# Interface mutations in a minibinder against liver fatty acid-binding protein

## The starting design

The target is liver fatty acid-binding protein from Sauria, which carries lipids inside a β-barrel. The binder is a 64-residue miniprotein with four strands and a C-terminal helix. All structures and binding outcomes described here are computed, not measured.

Target sequence: MSFNGKFELQSHENFEPFMKALGLSEELIEKGKDIKSISDIVQNGKKFKVTVTTGSKVLTNEFTIGEEAMLESPTGEKVKAVVQMEGDNKLVTNLNKIKSITEINGDIVTNIMTLGDISYTRISKRIR

Starting binder sequence: GDEEIPLAYFDNDGKEVFALARDKDGNEFFLVYIDKDGKEKRKKLTPEQFQLIYQVFILLYLFN

The two are predicted to dock like this:
């Protein structure tokens, strides 16, 4: 299975309860609920280059499955993480209490973030 | 200055929705934003709240 492609965020579920659990106000949650996002994924074996365009902001991160990577914020701050792969279609990342699972099935990419009992789901569709 | 911005989140128009701020010594953490009245607000965060928001938004920029 290959993650190669360009994917556009179509919908998400449970955004408000998840962000409230982080401590964000309803005002800030409302500003963020309709953010447009496009992912451009280049996969070569275990090596990934992921470019996410959110509105006018573009961020690129590279990682190799199973190896420590330096993930970068839009302001240049870096955090260490390891992305694991389950089978050939699931990427699993744990950052402290946050678990992120990205699964590809055909033209659909689904990301689920979990914090305790609350999950936030994003659904994206291949556009190229 | 004596303040770092490890993360900022932006809307579709490129306007900042909020920023996470940390003093240079790493002892105080803040959520910085413009409220509905146009005034800058700074909400002090616990280290755990700061870390959770930071990690979630890093992952949002990694996997759509």
């Amino acid at each position: 299975m290959s993650f190669n492609g360009k994917f556009e965020l179509q919908s998400h579920e449970n955004f408000e309860p998840f962000m409230k659990a982080l401590g964000l106000s309803e005002e800030l949650i409302e500003k963020g609920k309709d953010i447009k996002s496009i992912s451009d994924i280049v996969q070569n074996g275990k090596k990934f280059k992921v470019t996410v365009t959110t509105g006018s902001k573009v961020l690129t991160n590279e990682f190799t499955i199973g190896e420590e990577a330096m993930l970068e914020s839009p302001t240049g701050e870096k955090v260490k993480a390891v992305v694991q792969m389950e089978g050939d279609n699931k990427l699993v990342t744990n950052l402290n209490k946050i678990k992120s699972i990205t699964e590809i099935n055909g033209d659909i990419v689904t990301n689920i973030m979990t914090l305790g009992d609350i999950s936030y789901t994003r659904i994206s569709k291949r556009i190229r | 200055g004596d303040e770092e911005i490890p993360l900022a989140y932006f809307d579709n128009d490129g306007k900042e929705v909020f920023a996470l701020a940390r003093d240079k010594d790493g002892n105080e953490f803040f959520l910085v934003y413009i409220d509905k009245d146009g005034k800058e607000k700074r909400k002090k965060l616990t280290p755990e709240q700061f870390q959770l928001i930071y990690q979630v938004f890093i992952l949002l920029y990694l996997f759509n």

Residues belong to the binder unless labelled as the target's. The helix presents a largely hydrophobic surface: V56 meets target F18, L22 and I98, while L59 meets target T93, L95, I98, S100 and M113. The terminal N64 hydrogen-bonds to target S37, S39 and S124. On the sheet, L31 and Y33 rest against target L28, and the backbone of I5, P6 and L7 hydrogen-bonds to target T75. R22 and E48 form salt bridges with target E77 and K97, respectively.

Each design is compared with its parent, the best design up to that point.

## The helix and neighbouring strands

For Y61R with F63W, predicted binding is lower than the parent's. R61 keeps the tyrosine's contacts with target L59 and P74 but brings a charge to these nonpolar partners. W63 gains target F63 and N111, leaves target V83 and shifts its backbone hydrogen bond from target R122 to S39. The N-terminal bonds to target S73 and T75 also break, so the cost may extend beyond either site.

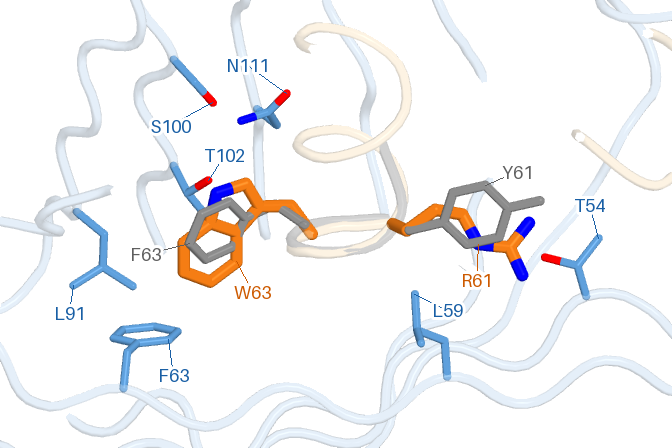
F63W and Y61R near target L59, F63, L91 and T102, with old side chains in gray, new ones in orange and target residues in blue. Only one of the repeated predictions is pictured each time, with dashes for its possible hydrogen bonds; the description keeps to bonds found in a majority of the models.

In silico, the affinity of the K44R/Q51E design is on par with the parent's. Position 44, on the fourth strand, has no stable target contact with either side chain. E51 gives up the glutamine's hydrogen bond to target N96, which suggests that this bond contributes little.

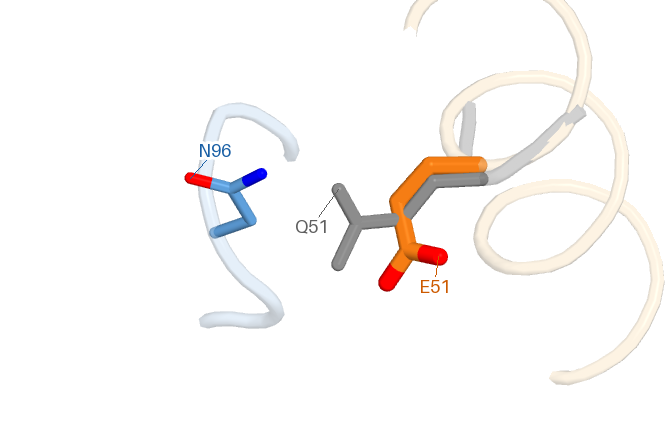
Q51E beside target N96.

Carrying P6A and L52Y, the modelled complex appears as stable as the parent. A6 retains a backbone bond to target T75 but loses target S73 and E77. Y52 lies against target K97, I98 and L115, as the leucine does, so there seems to be room for a ring. The E48 salt bridge and the L7 backbone bond disappear without evident net cost.

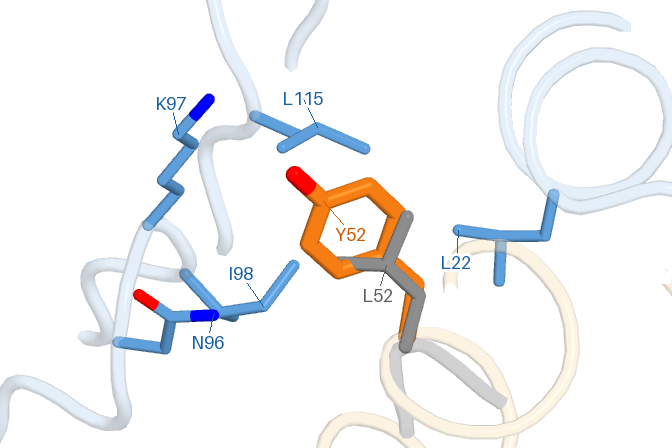
L52Y among target K97, I98 and L115.

With D35P and L52Y, engagement of the target is predicted to fade sharply. Y52 adds target L22 to its partners, while P35 loses the aspartate's marginal contact with target E27, and the N-terminal segment loses bonds to target S73 and T75. Proline may distort the third strand by restricting its backbone. The earlier tolerance of L52Y fits that reading, although D35P is not tested alone.

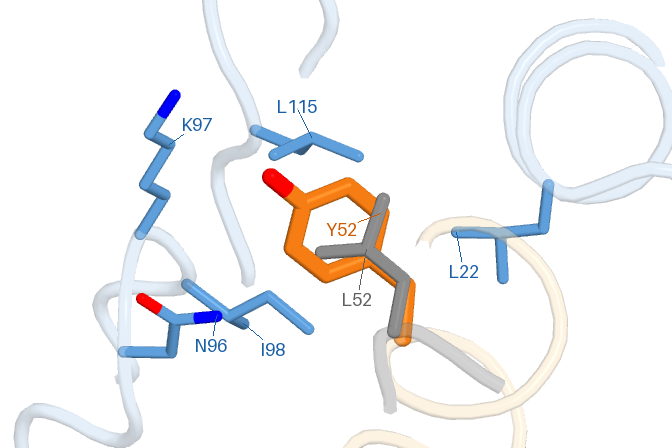
L52Y with target L22, K97, I98 and L115.

## The helix and the barrel strands

For Y54Q with Y61W, computed binding is much lower. Q54 still touches target V79, and W61 extends beyond target L59 and P74 to V52, T54 and K57. However, I5 and P6 lose backbone bonds to the target. The larger ring may gain its contacts by displacing the binder, but the lost aromatic surface at 54 could also matter.

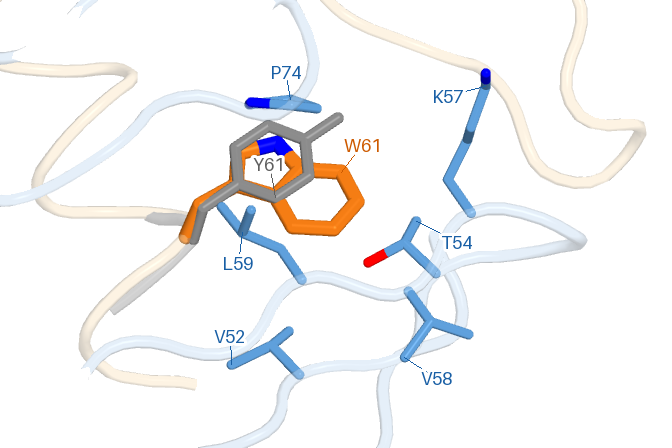
Y61W near target V52, T54, K57, L59 and P74.

The predicted affinity of the K43R/F63Y design matches the parent's. R43 preserves the lysine's hydrogen bond to the backbone of target G23. Y63 stays against target L91 and T102 and gains a hydrogen bond to target T93, perhaps offsetting its lost contacts with target V83 and R122.

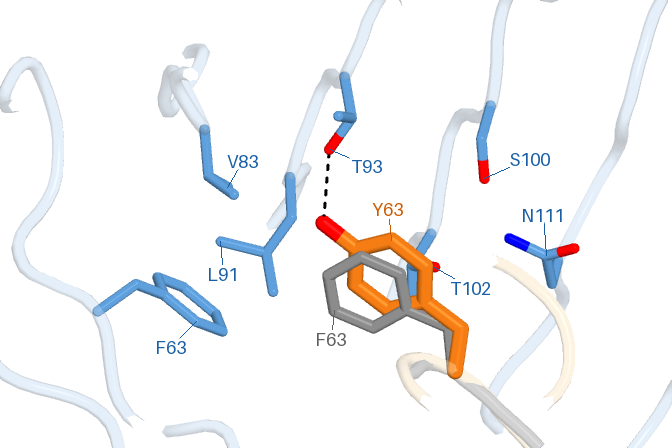
F63Y among target L91, T93 and T102.

Carrying D35Y and Y61H, the modelled complex appears far less stable. Y35 turns a marginal contact with target E27 into a hydrogen bond, and H61 keeps target L59 and P74. These local contacts do not explain the decline, though I5 and P6 again lose backbone bonds.

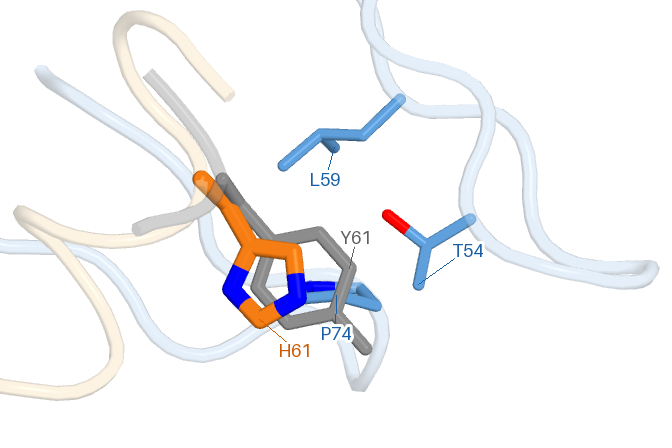
Y61H beside target T54, L59 and P74.

The G14D/L59V design is expected to engage the target far more weakly. D14 loses the loop glycine's slight contact with target S56 and K57. V59 retains target S100 and M113 but no longer reaches target T93, L95 or I98. The shorter side chain may leave this patch underfilled, and aspartate may strain a turn suited to glycine.

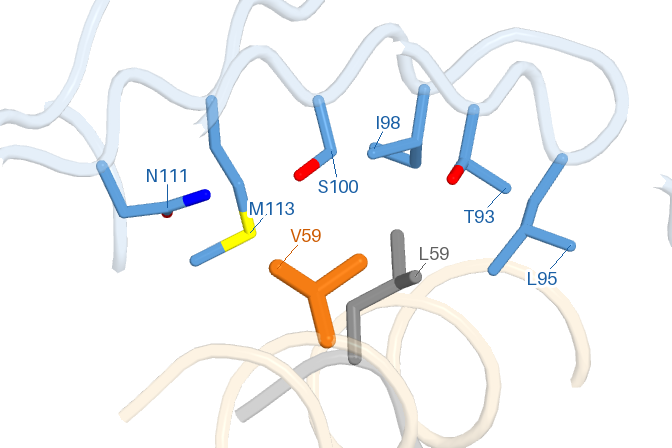
L59V with target T93, L95, I98, S100 and M113.

## The first strand and adjoining contacts

For F10W with I58L, predicted binding is higher, and this design becomes the parent. On the first strand, W10 keeps the phenylalanine's contact with target K57 and also reaches target P74. In the helix, L58 retains target S73 and V79 but releases target L71, while Y61 gains target T54 and K57. Broader aromatic packing and leucine's greater helix propensity are both plausible contributors, and the pair does not separate them.

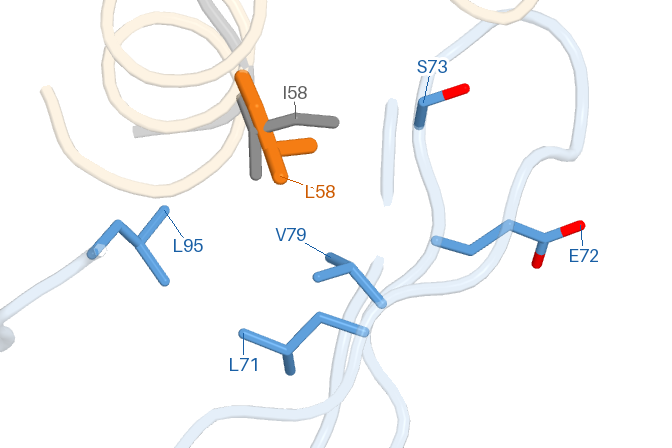
I58L near target L71, S73 and V79.

In silico, the affinity of the P6R/L7Y design falls far below that of the new parent. R6 trades the proline's bonds to target S73 and T75 for a bond to the backbone of target G76, and Y7 loses the leucine's backbone bond to target T75. W10 leaves target K57 for F15 and L28, suggesting that the whole segment has shifted.

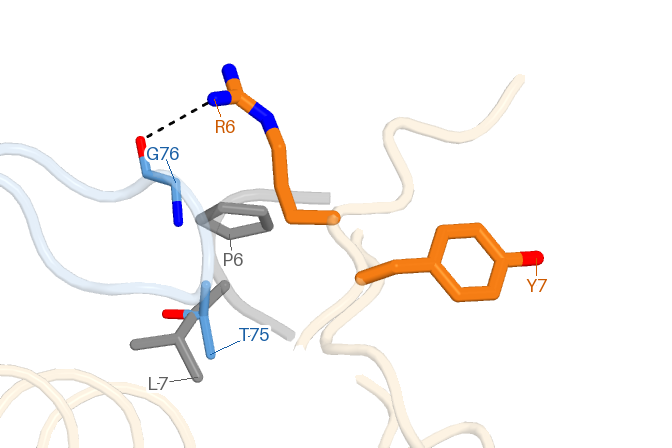
P6R and L7Y near target T75 and G76, with the old binder superimposed on the new pose.

Carrying L7R and G14N, the complex appears much less stable in the prediction. N14 gains a hydrogen bond to the backbone of target S56, which the glycine only grazes. R7, however, merely brushes target P74, and the backbone bonds from positions 5–7 to target T75 are lost. The new loop bond apparently cannot compensate.

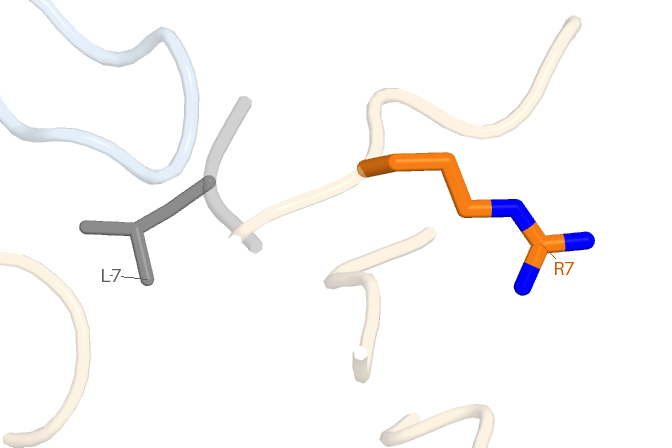
L7R with the old binder superimposed on the new pose and no target residue close enough to draw.

## Packing along the helix

With I53Y and F63Y, predicted engagement weakens greatly. Y53 keeps the isoleucine's contact with target L24 and adds packing and a backbone-directed hydrogen bond at target L22. Y63 exchanges target F63 and R122 for L91, T102 and a hydrogen bond to target T93. W10 moves toward target F15, M19 and G32 as N-terminal bonds break, consistent with a disturbed fit.

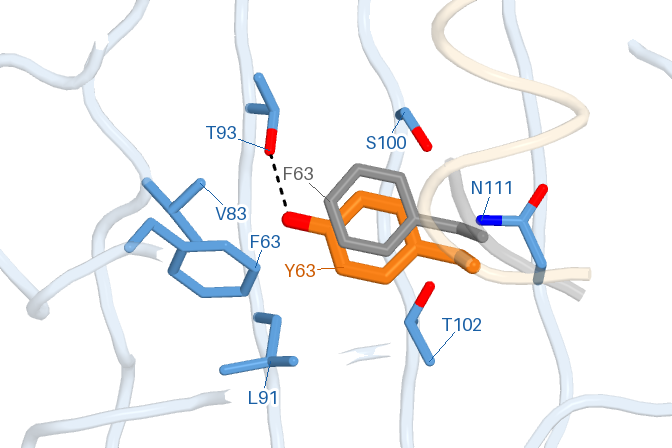
F63Y with target F63, L91, T93 and T102.

For Y54N with F63Y, computed binding is also much lower. N54 stays against target E77 and hydrogen-bonds to target S73 and T75, while I5 and P6 lose their bonds to those residues, possibly through competition. Y63 again bonds to target T93, and W10 shifts similarly. F63Y appears tolerated alongside K43R in the earlier parent, so its effect may depend on context.

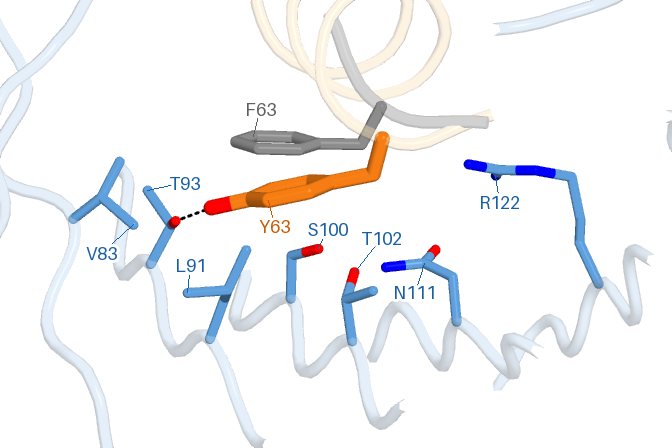
F63Y near target L91, T93, T102 and R122.

The modelled affinity of the L52I/L58Y design declines relative to the parent. I52 only skims target I98 and L115, against which the leucine packs. Y58 adds target L71 and L95 and bonds to the backbone of target L71, but Y61 loses target K57 and F63 loses its bond to target R122. Looser packing at 52 or crowding at 58 could be responsible.

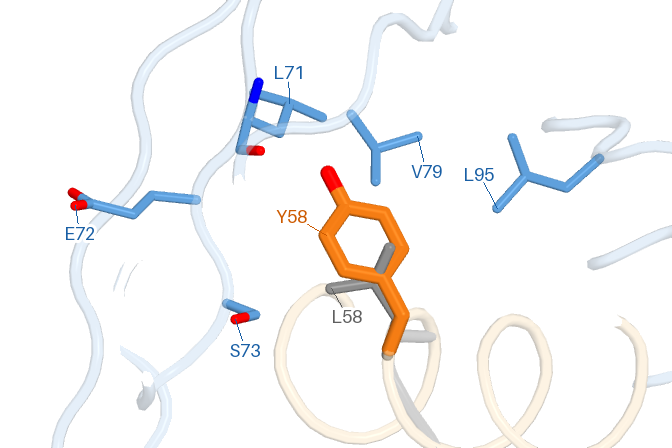
L58Y among target L71, S73, V79 and L95.

Carrying D11K and L62I, the predicted complex appears far less stable. K11 loses the aspartate's faint contacts, including one with target K31, and the charge reversal may be unfavourable near that lysine. I62 keeps the leucine's partners, target N61 and L71. I5 and P6 lose their backbone bonds, but the contacts do not show which mutation causes this.

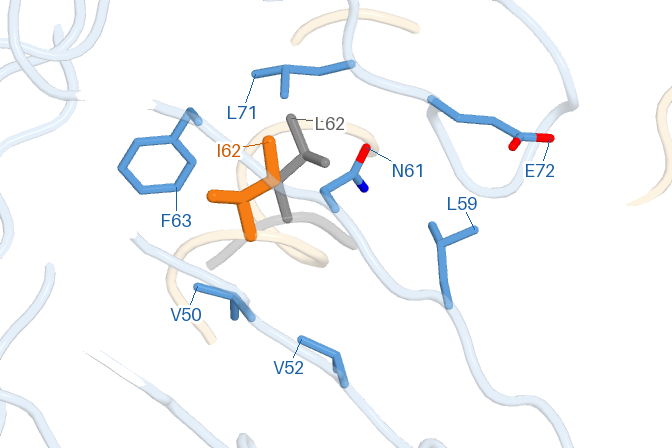
L62I near target N61, F63 and L71.

The Y54F/L58I design's engagement is predicted to drop steeply. F54 still lies against target E77 despite lacking the hydroxyl, and I58, the starting residue, regains target L71. Y61 loses target K57, and the binder's F63 moves from target F63 to L91. These modest changes do not account for so large a decline.

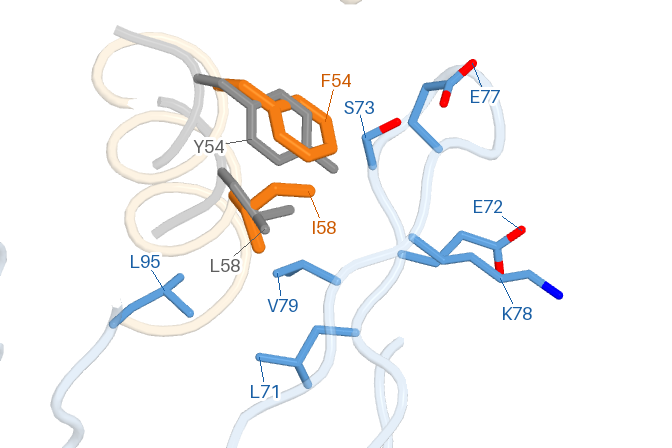
L58I and Y54F near target L71, S73, E77 and V79.

## The sheet face and the helix flanks

For V17I with L60I, predicted binding is higher, and this design becomes the parent. On the second strand, I17 keeps the valine's contact with target K31, and its extra carbon plausibly accounts for a new contact with target I35. I60 has the leucine's partners, target M113 and R122. Elsewhere, Y9 gains target T54 and the D11 backbone bonds to target S56, while F63 loses its bond to target R122. Neither mutation can be credited alone.

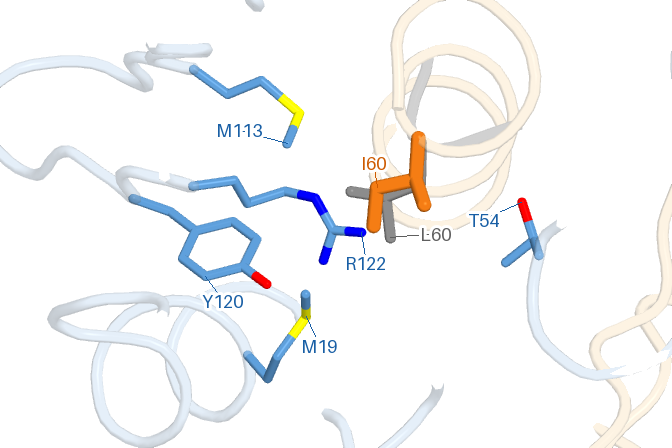
L60I beside target M113 and R122.

In silico, the affinity of the Y9W/L52Q design is level with the parent's, and the parent is retained. W9 meets target I35 and T54, as the tyrosine does. Q52 keeps target L115 but releases target I98, and I17 loses target I35. New contacts from N64 to target V52 and N111 may balance these losses.

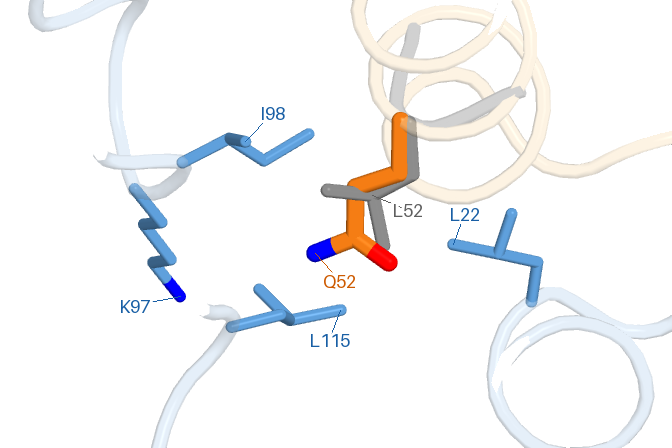
L52Q with target I98 and L115.

## What the predictions favor

The best design carries F10W, V17I, I58L and L60I, and is predicted to bind far better than the starting design, with a confidently modelled interface.

Final binder sequence: GDEEIPLAYWDNDGKEIFALARDKDGNEFFLVYIDKDGKEKRKKLTPEQFQLIYQVFLLIYLFN

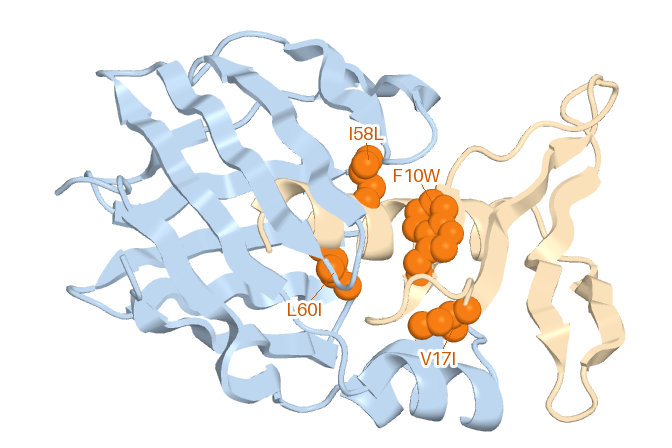
The final complex, with the target in pale blue, the binder in pale orange and side chains that differ from the start as orange spheres.

The predictions favor a hydrophobic helix, with V56, F57 and L59 covering target F18, M19, L22, L24, L95 and I98, leucine at 58 against target V79, and isoleucine at 60 against target M113. They favor tyrosine at 54 and 61, since every design replacing either fares worse. On the sheet, they favor tryptophan at 10 against target K57 and P74, and isoleucine at 17 against target K31 and I35. N64 supplies polar contacts to target S37 and S124, although it is never varied.

Positions 9, 43, 44, 51 and 52 accept some substitutions. Designs that shorten L59, reverse the charge at 11, or replace L7, G14 or D35 are disfavored, though all this evidence comes from paired mutations. Most large predicted declines coincide with loss of N-terminal backbone bonds to target S73 and T75. The predictions therefore favor modest hydrophobic changes that preserve this contact over bulky or polar additions that gain local contacts while shifting the binder.